Substitutions in an antibody Fv modelled against a Cerasicoccus DUF3887 protein

The target was a DUF3887 domain-containing protein from Cerasicoccus, possibly just one domain of it. The site combined strands and loops with an adjoining helix, offering both nonpolar surface and several acidic side chains. All structures and effects described here came from computation, not from experiment.

Target sequence: MKTFLALFSALTLFALSAVADSAPPPSVNTQLDVLLDAIQANDIAKFHSVCDQEMIKAMTPETLKKVSTQIAGPLKAGYDKQYWGMLNRPSGNHAYYWKLHFSSKPDHDLLAEMWIVDGKVAGFYLR

Starting Fv: VH: QVQLVQSGGGVVQPGRSLKLSCLASGYTFTNHHMNWVKQRPGRGLEWIGRIDPEDGSTHYNQDFKDRFTISRDKSKNTLYLQMNSLRPEDTAVYYCARAYMPYLYDWGQGTLVTVSS VL: DIQMTQSPSTLSASVGDRVTITCKASENIDYAISWYQQKPGKAPKLLIYGINMLKTGVPSRFSGSGSGTDFTLTISSLQPDDFATYYCGQSEGDPLTFGQGTKVEVK

Modelled complex:
Amino acid sequence: MKTFLALFSALTLFALSAVADSAPPPSVNTQLDVLLDAIQANDIAKFHSVCDQEMIKAMTPETLKKVSTQIAGPLKAGYDKQYWGMLNRPSGNHAYYWKLHFSSKPDHDLLAEMWIVDGKVAGFYLR
Amino acid sequence: QVQLVQSGGGVVQPGRSLKLSCLASGYTFTNHHMNWVKQRPGRGLEWIGRIDPEDGSTHYNQDFKDRFTISRDKSKNTLYLQMNSLRPEDTAVYYCARAYMPYLYDWGQGTLVTVSS
Amino acid sequence: DIQMTQSPSTLSASVGDRVTITCKASENIDYAISWYQQKPGKAPKLLIYGINMLKTGVPSRFSGSGSGTDFTLTISSLQPDDFATYYCGQSEGDPLTFGQGTKVEVK
């Protein structure tokens, strides 16, 4: 059973909608597409191609296979990404957020969280 | 290689001030928040605060906000901790640490400050 | 403030023992936990971040597990180099906070 802990927050999202977030930076959008394509194909080399060294070490072929087994089908069946914005985090590194909506699982949206450090993917979470 | 080289410690009398330095190398200085952490002798770790080196904005542990100021010099890749009105309980080793994602990933060697009454 | 409670405070062990240290957060910290090793006179050294991610260069006998509020650092077969004090820390919320430490010492 996958444990996606919902980030429960009663916070106002005032800053997300007003100022910055009409679209993700093009490079960040491309990086997400590469990751999702790699998950669909269970392609470790493609996944690693946008990652930093720590993320390359963290994402093993075994781990990618587990993720692909869970979500490659829904991804292939059709999905939308809706960019929600970038959050400043307590490190100066940026985390970017999308809602993923799956045609085959319309009541089970996922939150994609992707960290960029020095221009490379340093973290990727689906919850 | 990320290196954080600390300096500026010493023995000072209560009520005096001291400014600690942390020289950073091996990464893009402005891309990572920098933190200060205090460790009293034989005690655990206590977060003082952090600074965004890009714009200089700071966040403090409330316990330190009144007497301690974090700053940086972008042209020198250097982080500072200004400590004012020093007290005997400020006797500690002070660490700078570089953030990676939300984690304190790389640490300086520490600087001992002794406040003798 | 998010409190981090480690147990035990002190642990006596022999080389080859399996060592387990626990850390409990007073509220959900998601994946934002780290484990540090510190030897006398030295800076803390990050071992594990994000629950179970080993920092480069950390031996594979170290592992992390847990979720939400309950986290564990495990050393599968203690080595002489592993006698040290260990801290957990959280970075989900300000102020960043640490456990009080666990001293692992020679039995």
């Amino acid at each position: 059973m996958k444990t996606f802990l919902a980030l429960f927050s009663a916070l106002t999202l005032f800053a997300l909608s007003a100022v910055a977030d009409s679209a993700p930076p093009p490079s960040v959008n491309t990086q997400l597409d590469v990751l999702l394509d790699a998950i669909q194909a269970n392609d470790i080399a493609k996944f690693h191609s946008v990652c930093d060294q720590e993320m390359i070490k963290a994402m093993t072929p075994e781990t990618l296979k587990k993720v692909s087994t869970q979500i490659a089908g829904p991804l292939k069946a059709g999905y939308d990404k809706q960019y929600w914005g970038m959050l400043n985090r307590p490190s100066g590194n940026h985390a970017y957020y999308w809602k993923l909506h799956f045609s085959s699982k319309p009541d089970h949206d996922l939150l994609a969280e992707m960290w960029i450090v020095d221009g490379k993917v340093a973290g990727f979470y689906l919850r | 290689q990320v290196q954080l080289v600390q300096s500026g410690g010493g023995v000072v009398q209560p009520g005096r001030s001291l400014k600690l330095s942390c020289l950073a190398s091996g990464y893009t200085f402005t891309n990572h928040h920098m933190n200060w952490v205090k460790q009293r002798p034989g005690r655990g770790l206590e977060w003082i605060g952090r600074i965004d080196p890009e714009d200089g904005s700071t966040h403090y542990n409330q316990d330190f906000k009144d007497r301690f100021t974090i700053s940086r010099d972008k042209s020198k890749n250097t982080l500072y901790l200004q400590m004012n009105s020093l007290r005997p309980e400020d006797t500690a080793v002070y660490y700078c640490a570089r953030a990676y994602m939300p984690y304190l990933y790389d640490w300086g060697q520490g600087t001992l400050v002794t406040v003798s009454s | 403030d998010i409190q981090m409670t480690q147990s035990p405070s002190t642990l006596s062990a022999s080389v080859g023992d399996r060592v387990t240290i626990t850390c409990k957060a007073s509220e959900n910290i998601d994946y934002a936990i780290s484990w540090y090793q510190q030897k006398p006179g030295k800076a803390p050294k990050l071992l594990i971040y994000g629950i179970n991610m080993l920092k480069t260069g950390v031996p594979s006998r170290f592992s992390g597990s847990g979720s939400g509020t309950d986290f564990t650092l495990t050393i599968s077969s203690l080595q002489p180099d592993d006698f040290a004090t260990y801290y957990c820390g959280q970075s989900e919320g300000d102020p960043l906070t640490f456990g009080q430490g666990t001293k692992v010492e020679v039995k």

Numbering is sequential along each chain. H: and L: mark the antibody's heavy and light chains, and residues without a prefix belong to the target. In the starting model, CDR-H3 lay across Trp115, Val117 and Ala122 and reached the helix at Glu54. CDR-H1 met the Pro90–Gly92 loop and Asp118, CDR-L1 met Glu113, Tyr125 and Arg127, and CDR-L2 faced the helix. Each mutant was made from, and compared with, the best design so far, called the parent.

The first mutant, L:S91F, enlarged a CDR-L3 serine that only grazed Pro90. Predicted binding was essentially unchanged, and the substitution was not kept. The phenylalanine merely brushed Arg89 and Pro90, while H:Met101 lost its packing against Gly123. The ring apparently sat too far out to bury useful surface.

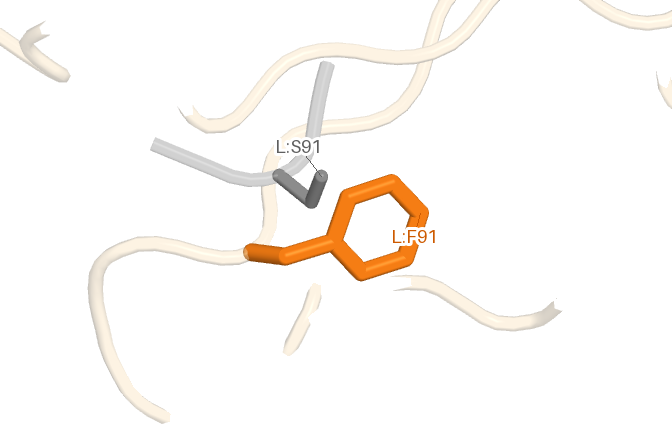
L:S91F, with no target residue near enough to draw; close-ups show the old side chain in gray, the new one in orange and target residues in blue. In every panel, a dashed line is a polar contact in that particular model; some don't hold up in repeat predictions, and the text doesn't count them.

H:M101I changed a CDR-H3 methionine that packed against Trp115, Ala122, Gly123 and Tyr125 and made backbone hydrogen bonds to Ser91 and Asn93. The mutant was predicted to bind far more weakly, and could not be placed reliably on the target. Isoleucine is also hydrophobic, but it is shorter and branches beside the backbone, so this spot probably needed methionine's reach and flexibility.

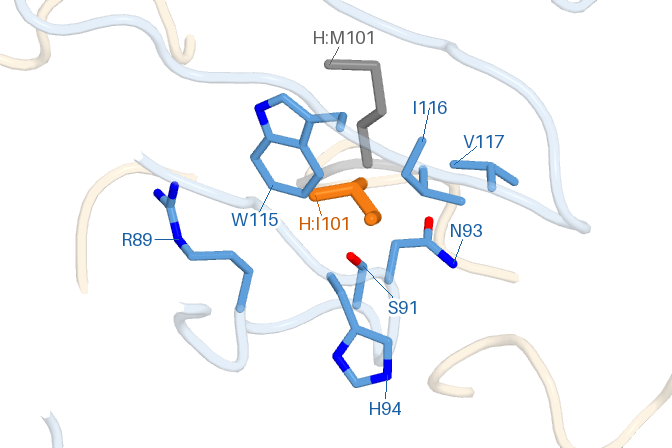
H:M101I laid onto the parent's pose, near target Ser91, Asn93, Trp115 and Val117.

Next door, H:P102F replaced a proline that rested on Trp115. The modelled interaction became much weaker, with no dependable binding geometry. An aromatic ring might seem a natural partner for tryptophan, but there was probably too little room for one between Trp115 and the Pro90 loop.

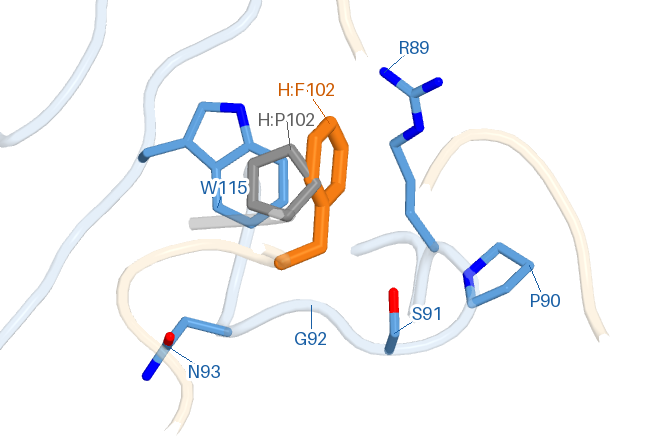
H:P102F among target Arg89, Pro90, Ser91 and Trp115.

H:Y105N altered a CDR-H3 tyrosine that both packed against Glu54 and hydrogen-bonded to it. This was computed to be highly unfavorable, and the position of the Fv became uncertain. Asparagine can donate a hydrogen bond, but it likely lacked the length and broad face to cover the glutamate.

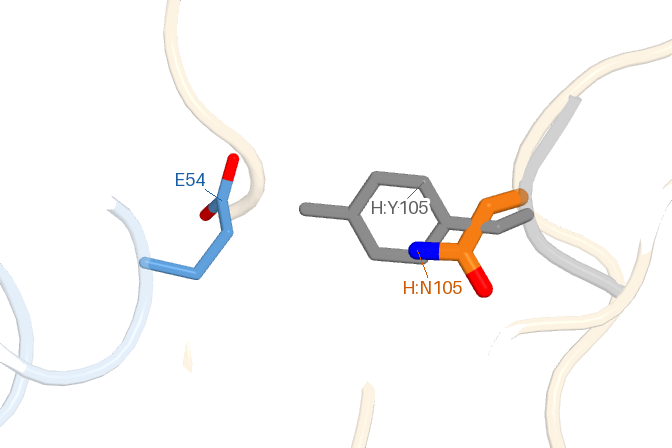
H:Y105N laid onto the parent's pose, beside target Glu54.

H:Y105L exchanged the same tyrosine, with its two kinds of contact to Glu54, for leucine. The mutant came out far behind in the prediction and yielded no trustworthy complex. Hydrophobicity alone seemed insufficient, perhaps because a branched aliphatic group cannot fill the space of a flat ring.

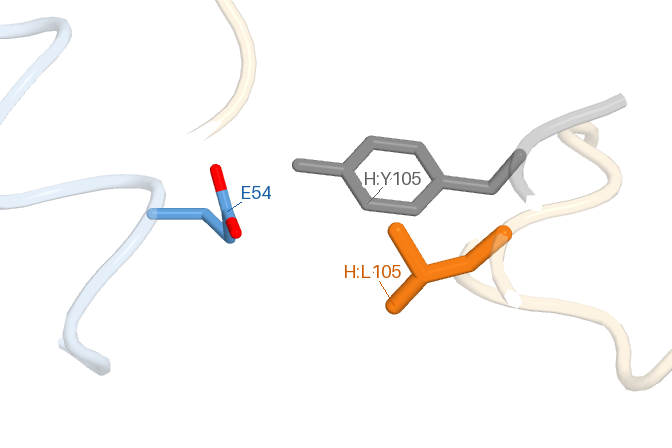
H:Y105L beside target Glu54.

L:K55E reversed the charge of a CDR-L2 lysine that had no consistent contact with the target. It was predicted to diminish binding sharply, leaving the binding mode unresolved. No direct contact accounted for this. A new carboxylate near the target's Glu54 may have been repelled, or the lysine may have supported the antibody's own loops.

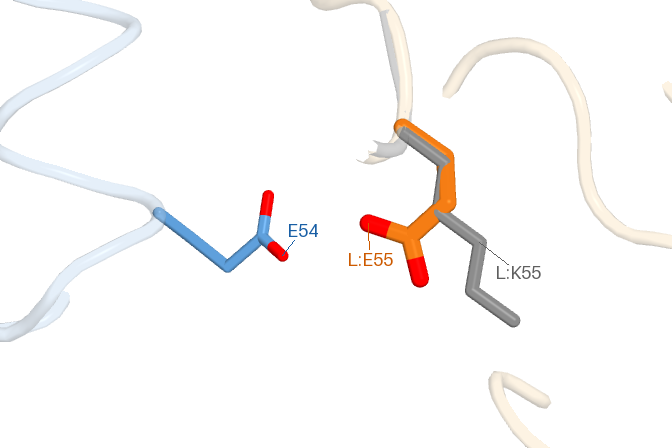
L:K55E laid onto the parent's pose, near target Glu54.

H:P102T put threonine in place of the proline lying against Trp115. The modelled interaction got stronger, and this mutant became the parent. Threonine kept the Trp115 contact and added packing on Pro90. Elsewhere, L:Thr56 gained a backbone hydrogen bond to Glu54, while H:Met101 lost touch with Gly123. A compact side chain seemed able to meet both sides of a gap too narrow for phenylalanine, and removing proline's backbone constraint may have helped the loop settle.

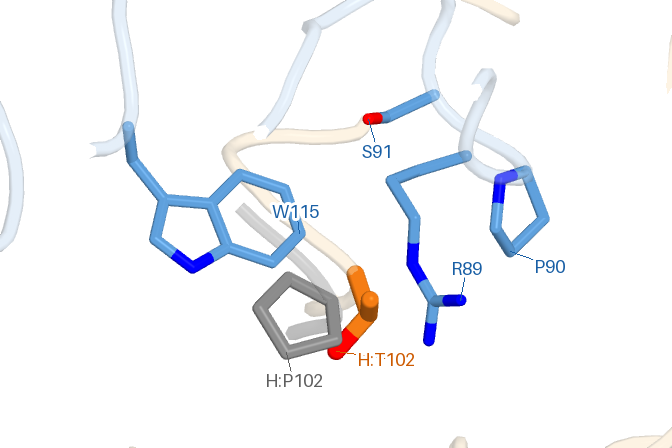
H:P102T with target Arg89, Pro90, Ser91 and Trp115.

H:N31Y/H:R98V combined two substitutions. H:Asn31 in CDR-H1 had hydrogen-bonded to Asp118 and, through its backbone, to Asn93, whereas H:Arg98 at the base of CDR-H3 made no persistent target contact. The pair was predicted to bind much more weakly, and no convincing complex emerged. Tyrosine may have fitted poorly beside Asp118, or losing the arginine may have unsettled CDR-H3, but the effects could not be separated.

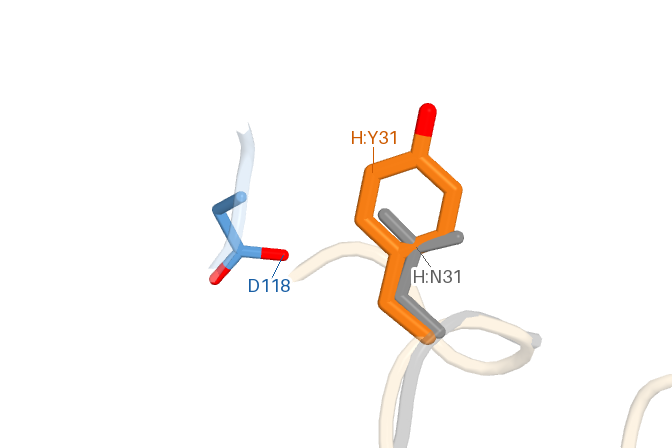
H:N31Y from the double mutant, laid onto the parent's pose near target Asp118.

H:Y100N shortened a CDR-H3 tyrosine that hydrogen-bonded to Asp52 and packed against Glu54, Val117 and Ala122. Predicted binding fell steeply, and the Fv had no well-defined placement. The tyrosine had linked the acidic end of the helix to a nonpolar patch on the strands, a span that a small amide probably could not cover.

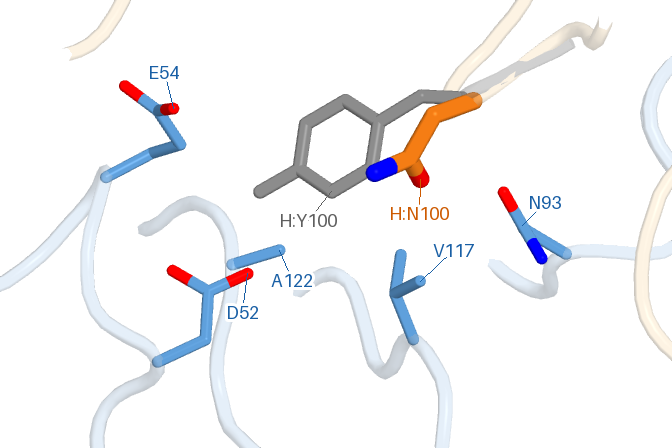
H:Y100N laid onto the parent's pose, among target Asp52, Glu54, Val117 and Ala122.

In CDR-H1, H:H32Y replaced a histidine that packed on Asp118 and hydrogen-bonded to it. The substitution was computed to be unfavorable. Tyrosine still bonded to Asp118, but now packed on Val117, and neighboring H:Asn31 lost its backbone hydrogen bond to Asn93. The longer side chain may have nudged the loop out of position, costing more than the new contact returned.

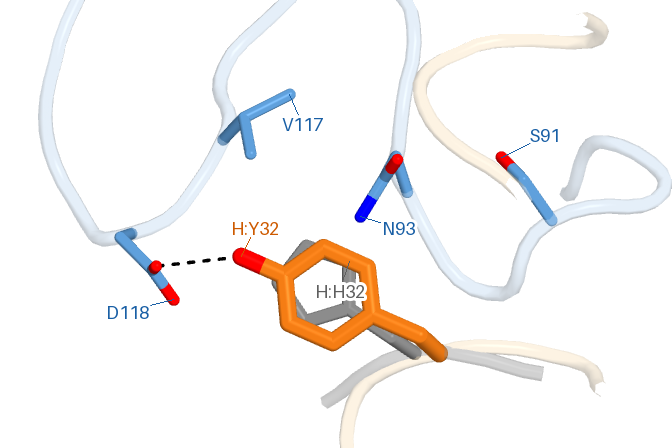
H:H32Y with target Asn93, Val117 and Asp118.

H:Y100E/H:Y105K put charges in place of two tyrosines, the first contacting Asp52, Glu54, Val117 and Ala122, the second Glu54. The modelled interaction weakened drastically, and no reliable arrangement was found. Lysine could in principle pair with Glu54, but both rings were gone and the new glutamate would face two acidic residues. Neither substitution could be blamed individually.

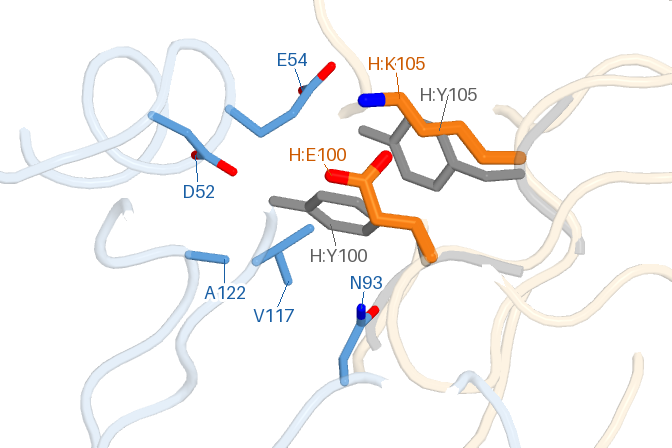
H:Y100E/H:Y105K laid onto the parent's pose, near target Asp52, Glu54, Val117 and Ala122.

H:Y105H offered a smaller, more polar ring in place of the tyrosine that lay against Glu54 and bonded to it. This mutant finished well behind the parent in the prediction, by a large margin. Histidine scarcely reached Glu54, and although H:Tyr100 picked up packing on Asp52, both H:His33 and H:Thr102 lost theirs on Pro90. An imidazole was apparently too small or too polar to hold this part of the interface in place.

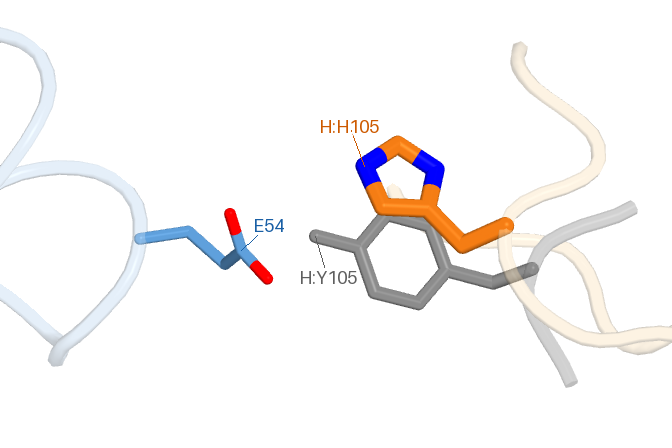
H:Y105H beside target Glu54.

L:Y31N changed a CDR-L1 tyrosine that hydrogen-bonded to Glu113 and Trp115 and packed against Glu113 and Tyr125. It was predicted to diminish binding greatly, and the docking became uncertain. Asparagine was probably too short to reach those hydrogen-bond partners and offered little surface to Tyr125.

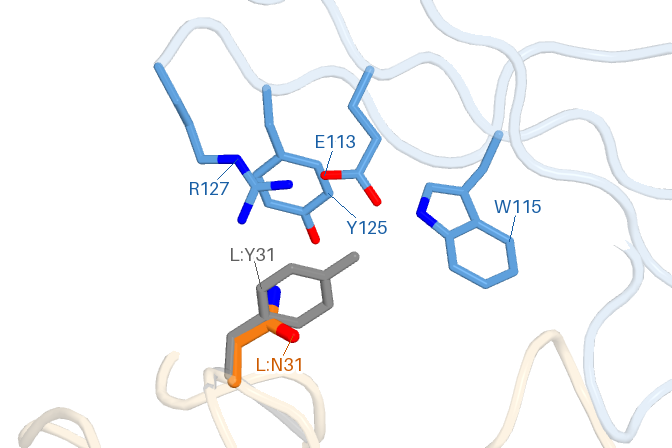
L:Y31N laid onto the parent's pose, near target Glu113, Trp115, Tyr125 and Arg127.

H:Y105F removed just the hydroxyl through which H:Tyr105 bonded to Glu54, leaving the ring that packed against it. The substitution was predicted to boost binding and was carried forward alongside H:P102T. Phenylalanine retained the packing without the hydrogen bond. Together with the asparagine, leucine and histidine results, this suggested that the six-membered ring was what mattered. Because L:Thr56 also bonded to Glu54, the hydroxyl may have been redundant and costly to strip of water.

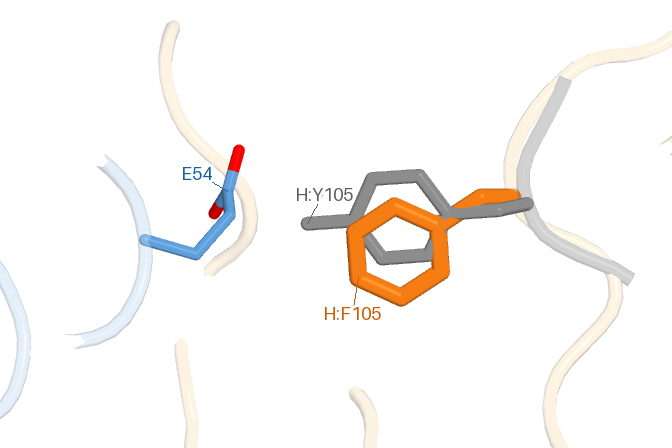
H:Y105F beside target Glu54.

H:E54K/L:M53R changed a CDR-H2 glutamate with no regular target contact and a CDR-L2 methionine that packed on Ala58. The double mutant was predicted to bind more tightly, and both substitutions joined the parent. L:Arg53 kept the Ala58 packing and added a hydrogen bond to the backbone of Ala122. L:Leu54 now packed on Lys57, and L:Tyr49 recovered a hydrogen bond to the target's Glu54 seen in the starting model. H:Lys54 remained out of steady contact. The new contacts pointed toward the arginine, but both changes added positive charge opposite an acidic site, and neither was tested alone.

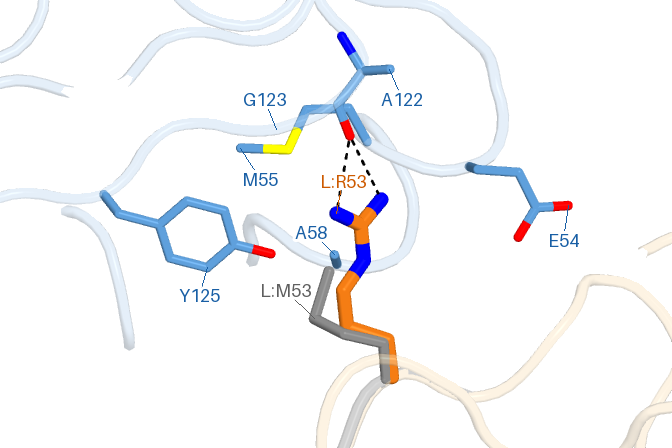
L:M53R from the double mutant, with target Glu54, Ala58, Ala122 and Tyr125.

H:F105Y returned the hydroxyl to the ring packing on the target's Glu54, now in this new background. The modelled interaction got weaker, so phenylalanine stayed. The tyrosine's hydrogen bond to Glu54 reappeared, but L:Thr56 lost its backbone bond to that residue and L:Leu54 no longer packed on Lys57. The hydroxyl seemed to compete with CDR-L2 for the helix, so that gaining one hydrogen bond cost other contacts.

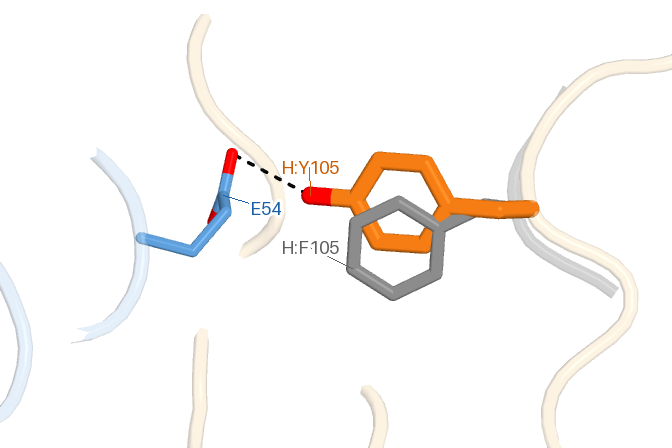
H:F105Y beside target Glu54.

The best design overall carried H:E54K/H:P102T/H:Y105F/L:M53R. It came out far ahead of the starting Fv in the prediction, with a confidently modelled interface.

Final Fv: VH: QVQLVQSGGGVVQPGRSLKLSCLASGYTFTNHHMNWVKQRPGRGLEWIGRIDPKDGSTHYNQDFKDRFTISRDKSKNTLYLQMNSLRPEDTAVYYCARAYMTYLFDWGQGTLVTVSS VL: DIQMTQSPSTLSASVGDRVTITCKASENIDYAISWYQQKPGKAPKLLIYGINRLKTGVPSRFSGSGSGTDFTLTISSLQPDDFATYYCGQSEGDPLTFGQGTKVEVK

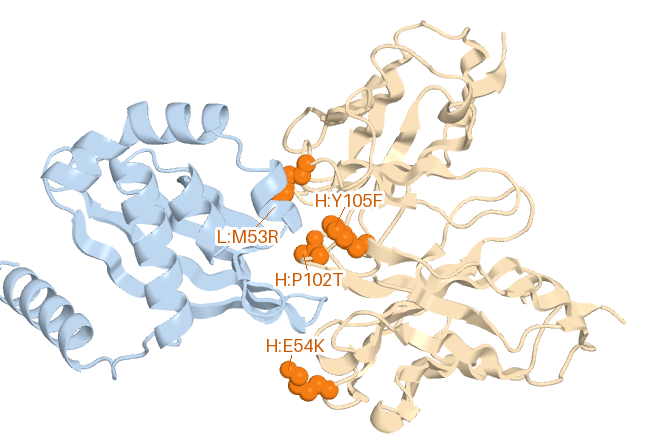
The final complex, with the target in pale blue, the Fv in pale orange and the side chains that differ from the start as orange spheres.

For this target, the predictions favored an interface built around CDR-H3. They preferred tyrosine at H:100 to bridge Asp52 and the Val117/Ala122 patch, flexible methionine at H:101 over Trp115, and compact threonine at H:102 between Trp115 and Pro90. At H:105 they preferred phenylalanine, which covered Glu54 and left its hydrogen bonding to L:Tyr49 and L:Thr56. On the flanks, they favored histidine at H:32 against Asp118 and tyrosine at L:31 against Glu113, Trp115 and Tyr125. The H:Asn31 bond to Asp118, the H:His33 contacts with the Pro90 loop and the L:Asp30 salt bridge to Arg127 also persisted, though their individual value was not tested. Arginine at L:53 and lysine at H:54 were favored as a pair.

The predictions argued against shrinking the aromatic side chains at H:100, H:105 and L:31, β-branching at H:101, bulk at H:102, a longer side chain at H:32 and negative charge at L:55. Close fit appeared to count for more than any one hydrogen bond.